# Designing a minibinder for a Pontibacillus KTSC domain protein

The target was a KTSC domain-containing protein from Pontibacillus, possibly just one domain of it.

Target sequence: MVQTTQFDQRKWNLKTFDKIGYDHDEKRLYIFYLNGSIVEFSNIEEGMVFQFIVSINKESFVKDTFYRYFLNRVIYKEASLSC

Starting 70-residue binder: MIEFKNKEELLKFFTYELKKRGLSPEYISQLVDLLEGDENSWLAERMMKNPEYREAFLEAVDKQKEEEEQ

Predicted structure:
């Protein structure tokens, strides 16, 4: 079951996304981008999710940790918003 | 550790623990507000029932703090 966490964009200084999802059973993390895209990251342990939740610079964390070290794919792209 | 009977007790617990760690009031407010929000009720409920989940969250805070001190 995917459980979501919503962040206040203003408080967390987020510009590209404000919501993540985590499937504890499958160890998959989802980033819900404001443009309608959803990106999946594989093999994300719960401890890493907590590291992300508490991180001060979440957009850098996604780029420098999730994209850099974990398999990822776009699983949804909003057709009306994409070029 | 025992289960918390409501979200307010959980938030008081985290506020106390985060203050002990010397974190800024602004950062403490950001983390506590995250747990207070109805949109994240699953996280708060799990932490109310599971001390190991609370401990994992605080470990993540401690690790974040250590990395900033380097």
């Amino acid at each position: 079951m995917v459980q979501t966490t919503q962040f206040d964009q203003r408080k967390w200084n987020l510009k590209t996304f404000d919501k993540i999802g985590y499937d504890h059973d499958e160890k998959r993390l989802y980033i819900f981008y404001l443009n309608g895209s959803i990106v999946e990251f594989s093999n994300i342990e719960e401890g890493m999710v907590f590291q992300f939740i508490v991180s001060i610079n979440k957009e850098s964390f996604v780029k420098d940790t999730f994209y850099r070290y974990f398999l990822n794919r776009v699983i949804y792209k909003e057709a009306s918003l994409s070029c | 550790m025992i289960e918390f009977k409501n979200k307010e007790e959980l938030l008081k617990f985290f506020t106390y623990e985060l203050k002990k760690r010397g974190l800024s009031p602004e950062y403490i407010s950001q983390l506590v507000d995250l747990l207070e929000g109805d949109e994240n009720s699953w996280l708060a409920e799990r932490m109310m029932k599971n001390p190991e989940y609370r401990e994992a969250f605080l470990e993540a805070v401690d690790k974040q703090k250590e990395e900033e001190e380097q």

The site on the target comprised a strand from Gln3 to Gln6, helical residues Lys11, Trp12, Glu46, Phe50, Gln51, Ile53 and Val54, and loop residues Phe7, His24 and Ser55 to Asn57. The binder initially met it with helices 2, 3 and 4 and the loop following helix 2.

All structures and outcomes here were predicted computationally, not measured. Each step mutated the template, meaning the best binder so far, and was compared with it.

## Step 1: Leu31→Ile + Arg46→Asn

With this pair, predicted binding stayed put. In helix 2, Leu31 had rested against the target's Trp12 and Val54, whereas isoleucine kept only Trp12. The binder's Phe57 picked up target Ile53, perhaps compensating. Arg46 in helix 3 had only grazed the target, so shortening it removed little. The template was retained.

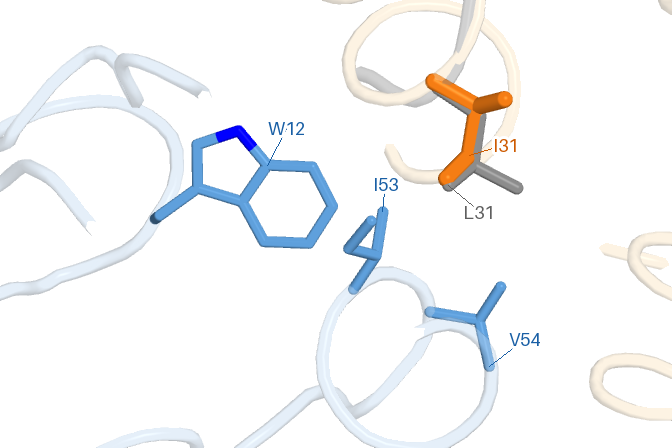
Leu31→Ile near target Trp12, Ile53 and Val54, with the old side chain gray, the new one orange and target residues blue. Each close-up shows one of several predicted models, with close polar atoms joined by dashes; some don't hold up in repeat predictions, and the text doesn't count them.

## Step 2: Leu31→Ile + Glu68→Tyr

These mutations were predicted to leave binding as it was. This time Ile31 reached both Trp12 and Val54 of the target, suggesting that either hydrophobic isomer could fit. Late in helix 4, Tyr68 lay against target Ile56, which glutamate had only brushed. Binder Gln64 and Phe57 also gained packing while Ala60 lost some, and neither mutation was kept.

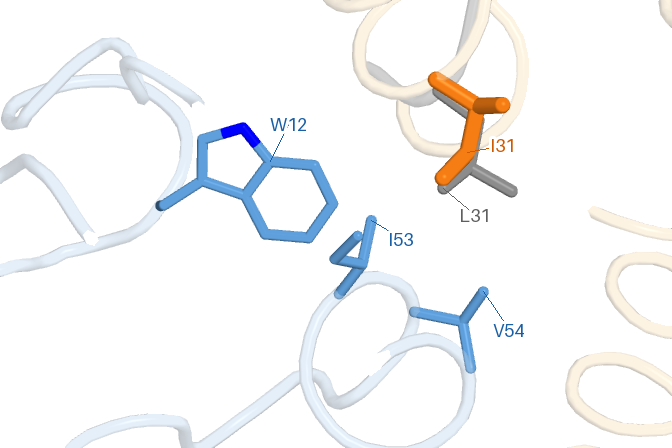
Leu31→Ile beside target Trp12, Ile53 and Val54.

## Step 3: Asp33→Glu + Leu34→Glu + Ala60→Glu

The predicted consequence for complex formation was a large loss, and the variant was dropped. In the template, Asp33 formed a salt bridge with target Lys11, Leu34 covered target Phe7, and Ala60 nestled against target Phe50, Gln51 and Val54. The variant could not be placed reliably, so its contacts were unknown. Burying carboxylates against nonpolar surfaces was a plausible cause.

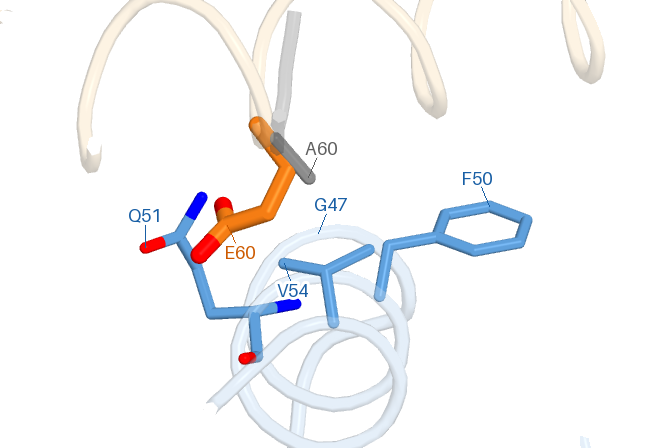
Ala60→Glu overlaid on the template's pose, with target Gly47, Phe50, Gln51 and Val54.

## Step 4: Tyr53→Phe + Gln64→Phe

If tested, this pair would be expected to come out level with the template. Removing the hydroxyl from Tyr53 in helix 4 cost a hydrogen bond to target Glu46 but preserved the ring's packing. Phe64 spread over target Val54, Ser55 and Ile56, which glutamine had scarcely reached. Loss and gain may have cancelled, and the template stood.

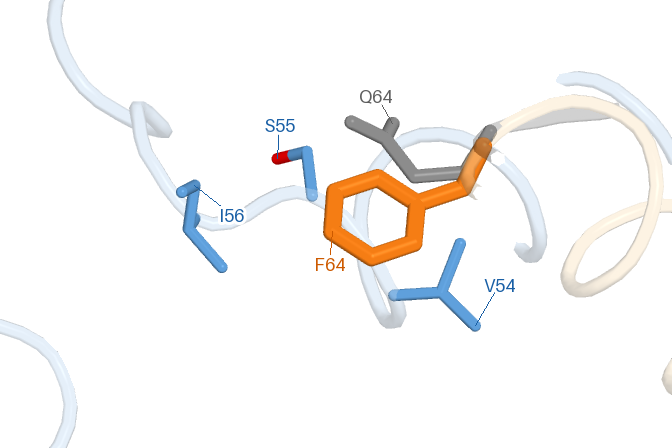
Gln64→Phe beside target Val54, Ser55 and Ile56.

## Step 5: Glu59→Lys + Gln64→Ser

Predicted binding held steady. Position 59 in helix 4 had no lasting contact with either charge, and Ser64 merely exchanged glutamine's faint contacts for a faint touch on target Val54. Neither original side chain seemed to contribute much, and the template was unchanged.

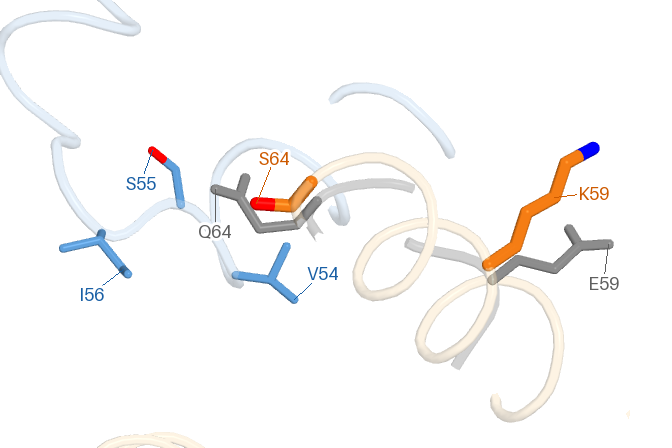
Gln64→Ser + Glu59→Lys, with target Val54, Ser55 and Ile56.

## Step 6: Gln64→Glu + Glu68→Leu

This pair was predicted to strengthen binding, and it became the template. Where glutamine had been loosely engaged, Glu64 settled against target Ser55 and hydrogen-bonded to the backbone of target Ile56. Leu68 added nonpolar packing on that same isoleucine. A carboxylate is a good acceptor for an exposed backbone NH, so the two plausibly secured this loop together.

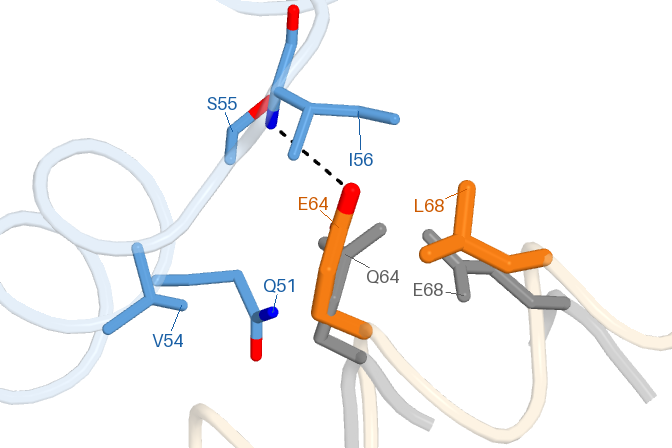
Gln64→Glu + Glu68→Leu beside target Gln51, Val54, Ser55 and Ile56.

## Step 7: Leu31→Tyr + Leu34→Arg

The modelled effect on complex formation was a large loss, so both were discarded. These helix 2 leucines had covered the target's Trp12, Val54 and Phe7, and no trustworthy binding arrangement emerged without them. Tyrosine may have been too bulky, or arginine too polar, for this hydrophobic patch.

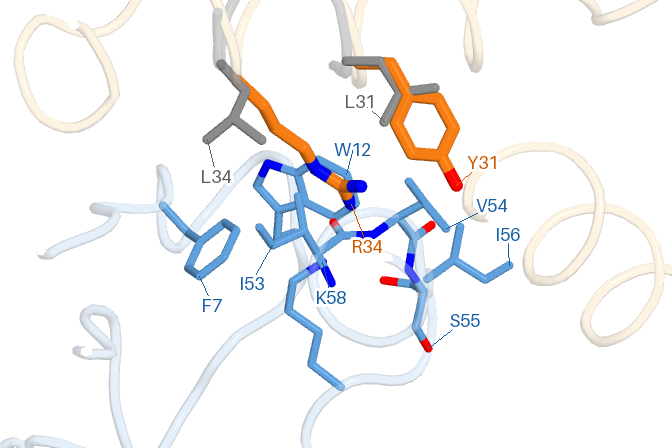
Leu31→Tyr + Leu34→Arg overlaid on the template's pose, with target Phe7, Trp12, Ile53 to Ile56, and Lys58.

## Step 8: Glu39→Ala + Glu64→Asp

In a test, this variant should fall behind the template, and it was not kept. Ala39 in the binder's loop gave up glutamate's packing on target Gln6. Asp64 retained the charge but lost the backbone hydrogen bond to target Ile56, probably because it was one methylene too short. Binder Tyr53 and Ala60 also lost contacts.

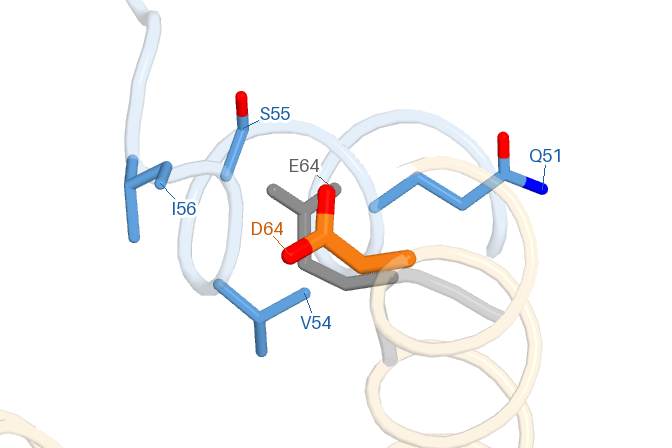
Glu64→Asp beside target Gln51, Val54, Ser55 and Ile56.

## Step 9: Asp33→Ser + Ala60→Ile

Predicted binding went down sharply, and the pair was rejected. Ser33 could not maintain the salt bridge to target Lys11. Ile60 touched the same residues as alanine but lost a backbone hydrogen bond to target Gln51, while binder Lys63 and Glu64 lost packing. Its bulk may have displaced helix 4. New contacts from binder Ser29 and Leu34 evidently did not compensate.

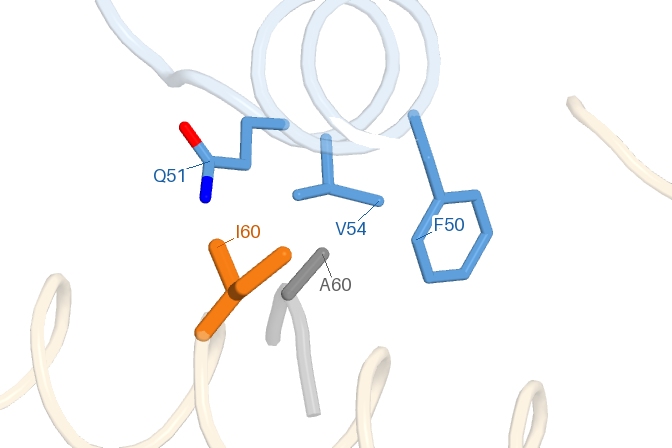
Ala60→Ile against target Phe50, Gln51 and Val54.

## Step 10: Leu31→Ala + Lys63→Asn

These mutations were predicted to weaken binding and were set aside. Ala31 hardly reached target Trp12 and left Val54 altogether, probably opening a gap in the hydrophobic patch. In helix 4, Asn63 largely lost lysine's packing on target Gln51, and binder Ala60 lost its hydrogen bond there.

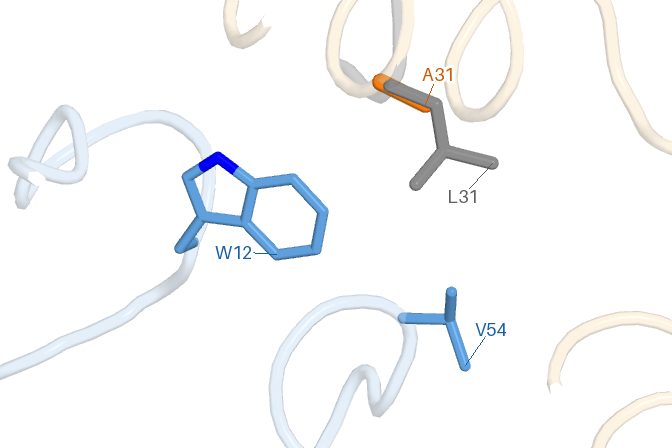
Leu31→Ala beside target Trp12 and Val54.

## Step 11: Ala56→Ile + Glu64→Asn

For complex formation, the prediction was a loss, leaving the template in place. Binder position 56 touched target Phe50 with either side chain, so the extra bulk found no new partner. Asn64 hydrogen-bonded to the backbone of target Val54 instead of Ile56 and left Ser55. As with aspartate, a shorter side chain apparently could not reproduce glutamate's reach.

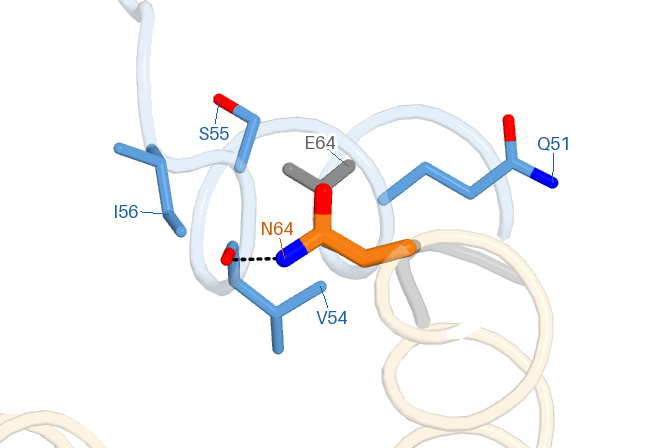
Glu64→Asn beside target Gln51, Val54, Ser55 and Ile56.

## Step 12: Gln30→Leu + Tyr53→Arg

If tested, this pair would be expected to come out ahead, and it became the template. Leu30 in helix 2 gave up a hydrogen bond to the backbone of target Lys11 but kept packing on Lys11 and Trp12, a surface suited to a nonpolar side chain. Arg53 replaced tyrosine's hydrogen bond to target Glu46 with a salt bridge. Either change could have outweighed the packing lost around target Trp12 and Phe50.

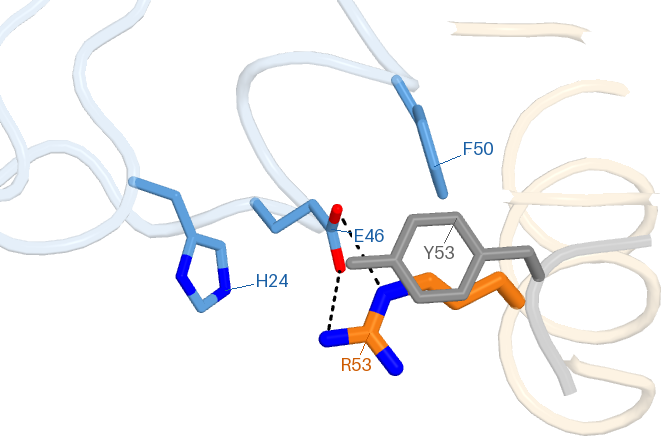
Tyr53→Arg beside target His24, Glu46 and Phe50.

## Step 13: Lys5→Glu + Gly37→Ser + Arg46→Ala

Predicted binding went up, and all three were carried forward. Loop positions 5 and 37 made no steady contact before or after. Binder Arg46 had by now engaged target His24 and formed a salt bridge with target Glu46, and alanine lost both. Binder Trp42 gained a hydrogen bond to target Thr5. Relief of crowding with Arg53 was conceivable, but the contacts did not clearly explain the gain.

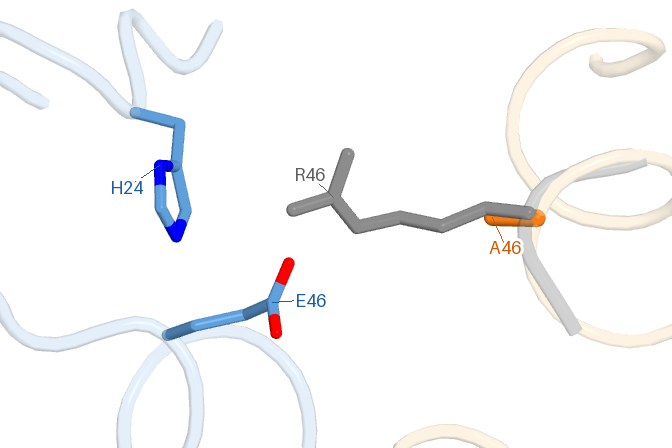
Arg46→Ala near target His24 and Glu46.

## Step 14: Leu30→Tyr + Asn40→Ala

This pair was predicted to weaken binding and was not adopted. Tyr30 covered target Lys11 and Trp12 much as leucine had. In the binder's loop, Ala40 lost asparagine's hydrogen bond to the backbone of target Gln6 and most of its contact with Thr5. Losing that polar anchor seemed the likelier cause, despite added packing from binder Tyr27 and Leu43.

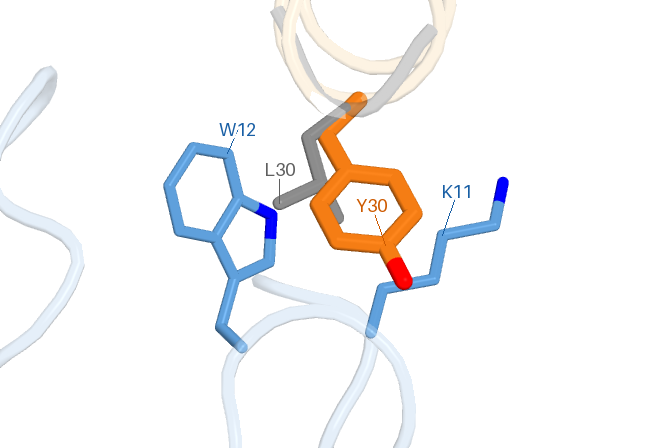
Leu30→Tyr against target Lys11 and Trp12.

## Step 15: Leu10→Val + Glu67→Arg

The computed consequence for complex formation was a gain, making this the template. Position 10 in helix 1 stayed off the interface. Arg67 in helix 4 just brushed target Asn57, where glutamate had made no stable contact, while binder Ala60 and Lys63 lost contacts. The interface offered no clear explanation.

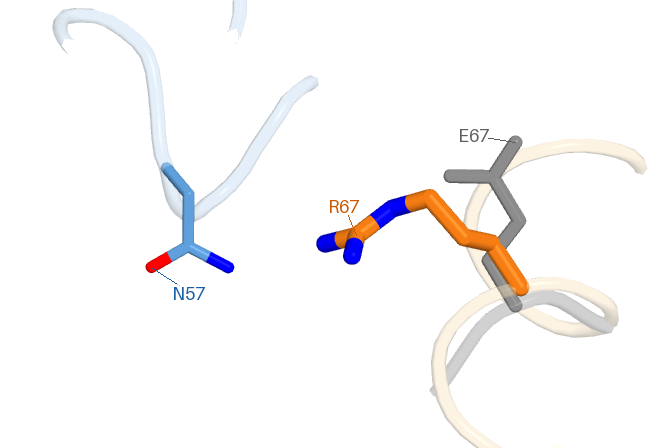
Glu67→Arg near target Asn57.

## Step 16: Glu26→Ser + Leu43→Ile

In a test, this variant should trail the template, which was retained. Position 26 made no steady contact either way. In helix 3, Leu43 had grazed target Phe50, whereas isoleucine grazed Thr5 and Ile53. Binder Met47 and Arg53 lost packing on target Phe50, and Arg53 also on Glu46, although Trp42 and Glu64 gained some elsewhere. Branching close to the backbone may have disturbed the neighbouring side chains.

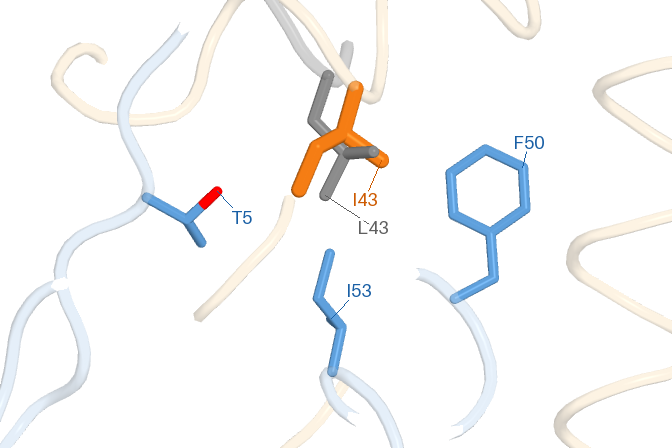
Leu43→Ile among target Thr5, Phe50 and Ile53.

## Step 17: Tyr27→Leu + Leu43→Ile + Asn50→Ser

Predicted binding fell steeply, and the variant was dropped. Ile43 came with the same rearrangement as before, and binder loop position 50 stayed off the interface. In helix 2, Tyr27 had hydrogen-bonded to the backbone of target Val54 and leaned on Ile56. Leucine, lacking a hydroxyl, touched only target Trp12, which probably accounted for the deeper loss.

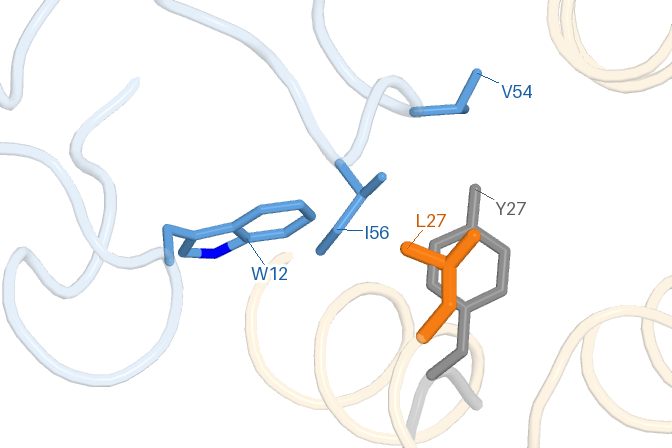
Tyr27→Leu among target Trp12, Val54 and Ile56.

## The final design

The best design came from step 15 and carried Lys5→Glu + Leu10→Val + Gln30→Leu + Gly37→Ser + Arg46→Ala + Tyr53→Arg + Gln64→Glu + Glu67→Arg + Glu68→Leu. It was predicted to bind far better than the starting binder, with a confidently modelled interface.

Final sequence: MIEFENKEEVLKFFTYELKKRGLSPEYISLLVDLLESDENSWLAEAMMKNPERREAFLEAVDKEKERLEQ

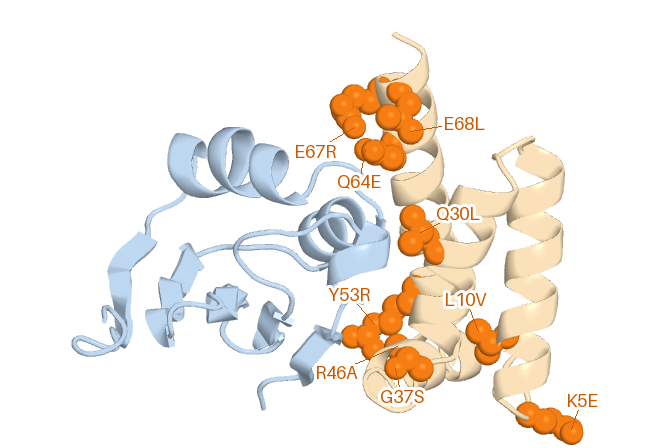
The final complex, with the target pale blue, the binder pale orange and side chains differing from the start as orange spheres.

## What this target wants from a binder

The predictions favored a hydrophobic centre. Leucines at binder positions 30, 31 and 34 covered the target's Phe7, Trp12 and Val54, with isoleucine tolerated at 31. Binder Met47, Phe57 and Val61 and the small Ala56 and Ala60 fitted against the target helix bearing Phe50 and Val54.

Around that centre, they favored polar side chains with the reach to meet the target's backbone: Tyr27 to Val54, Asn40 to Gln6, Trp42 to Thr4 and Glu64 to Ile56. An acid at binder position 33 paired with target Lys11, and arginine at 53 with target Glu46.

Because mutations were always combined, individual effects remained inferences. With that caveat, the predictions argued against charge at binder position 34, bulk or charge at 60, alanine or tyrosine at 31, isoleucine at 43, shortening Glu64, and removing the polar groups at 27, 33 or 40.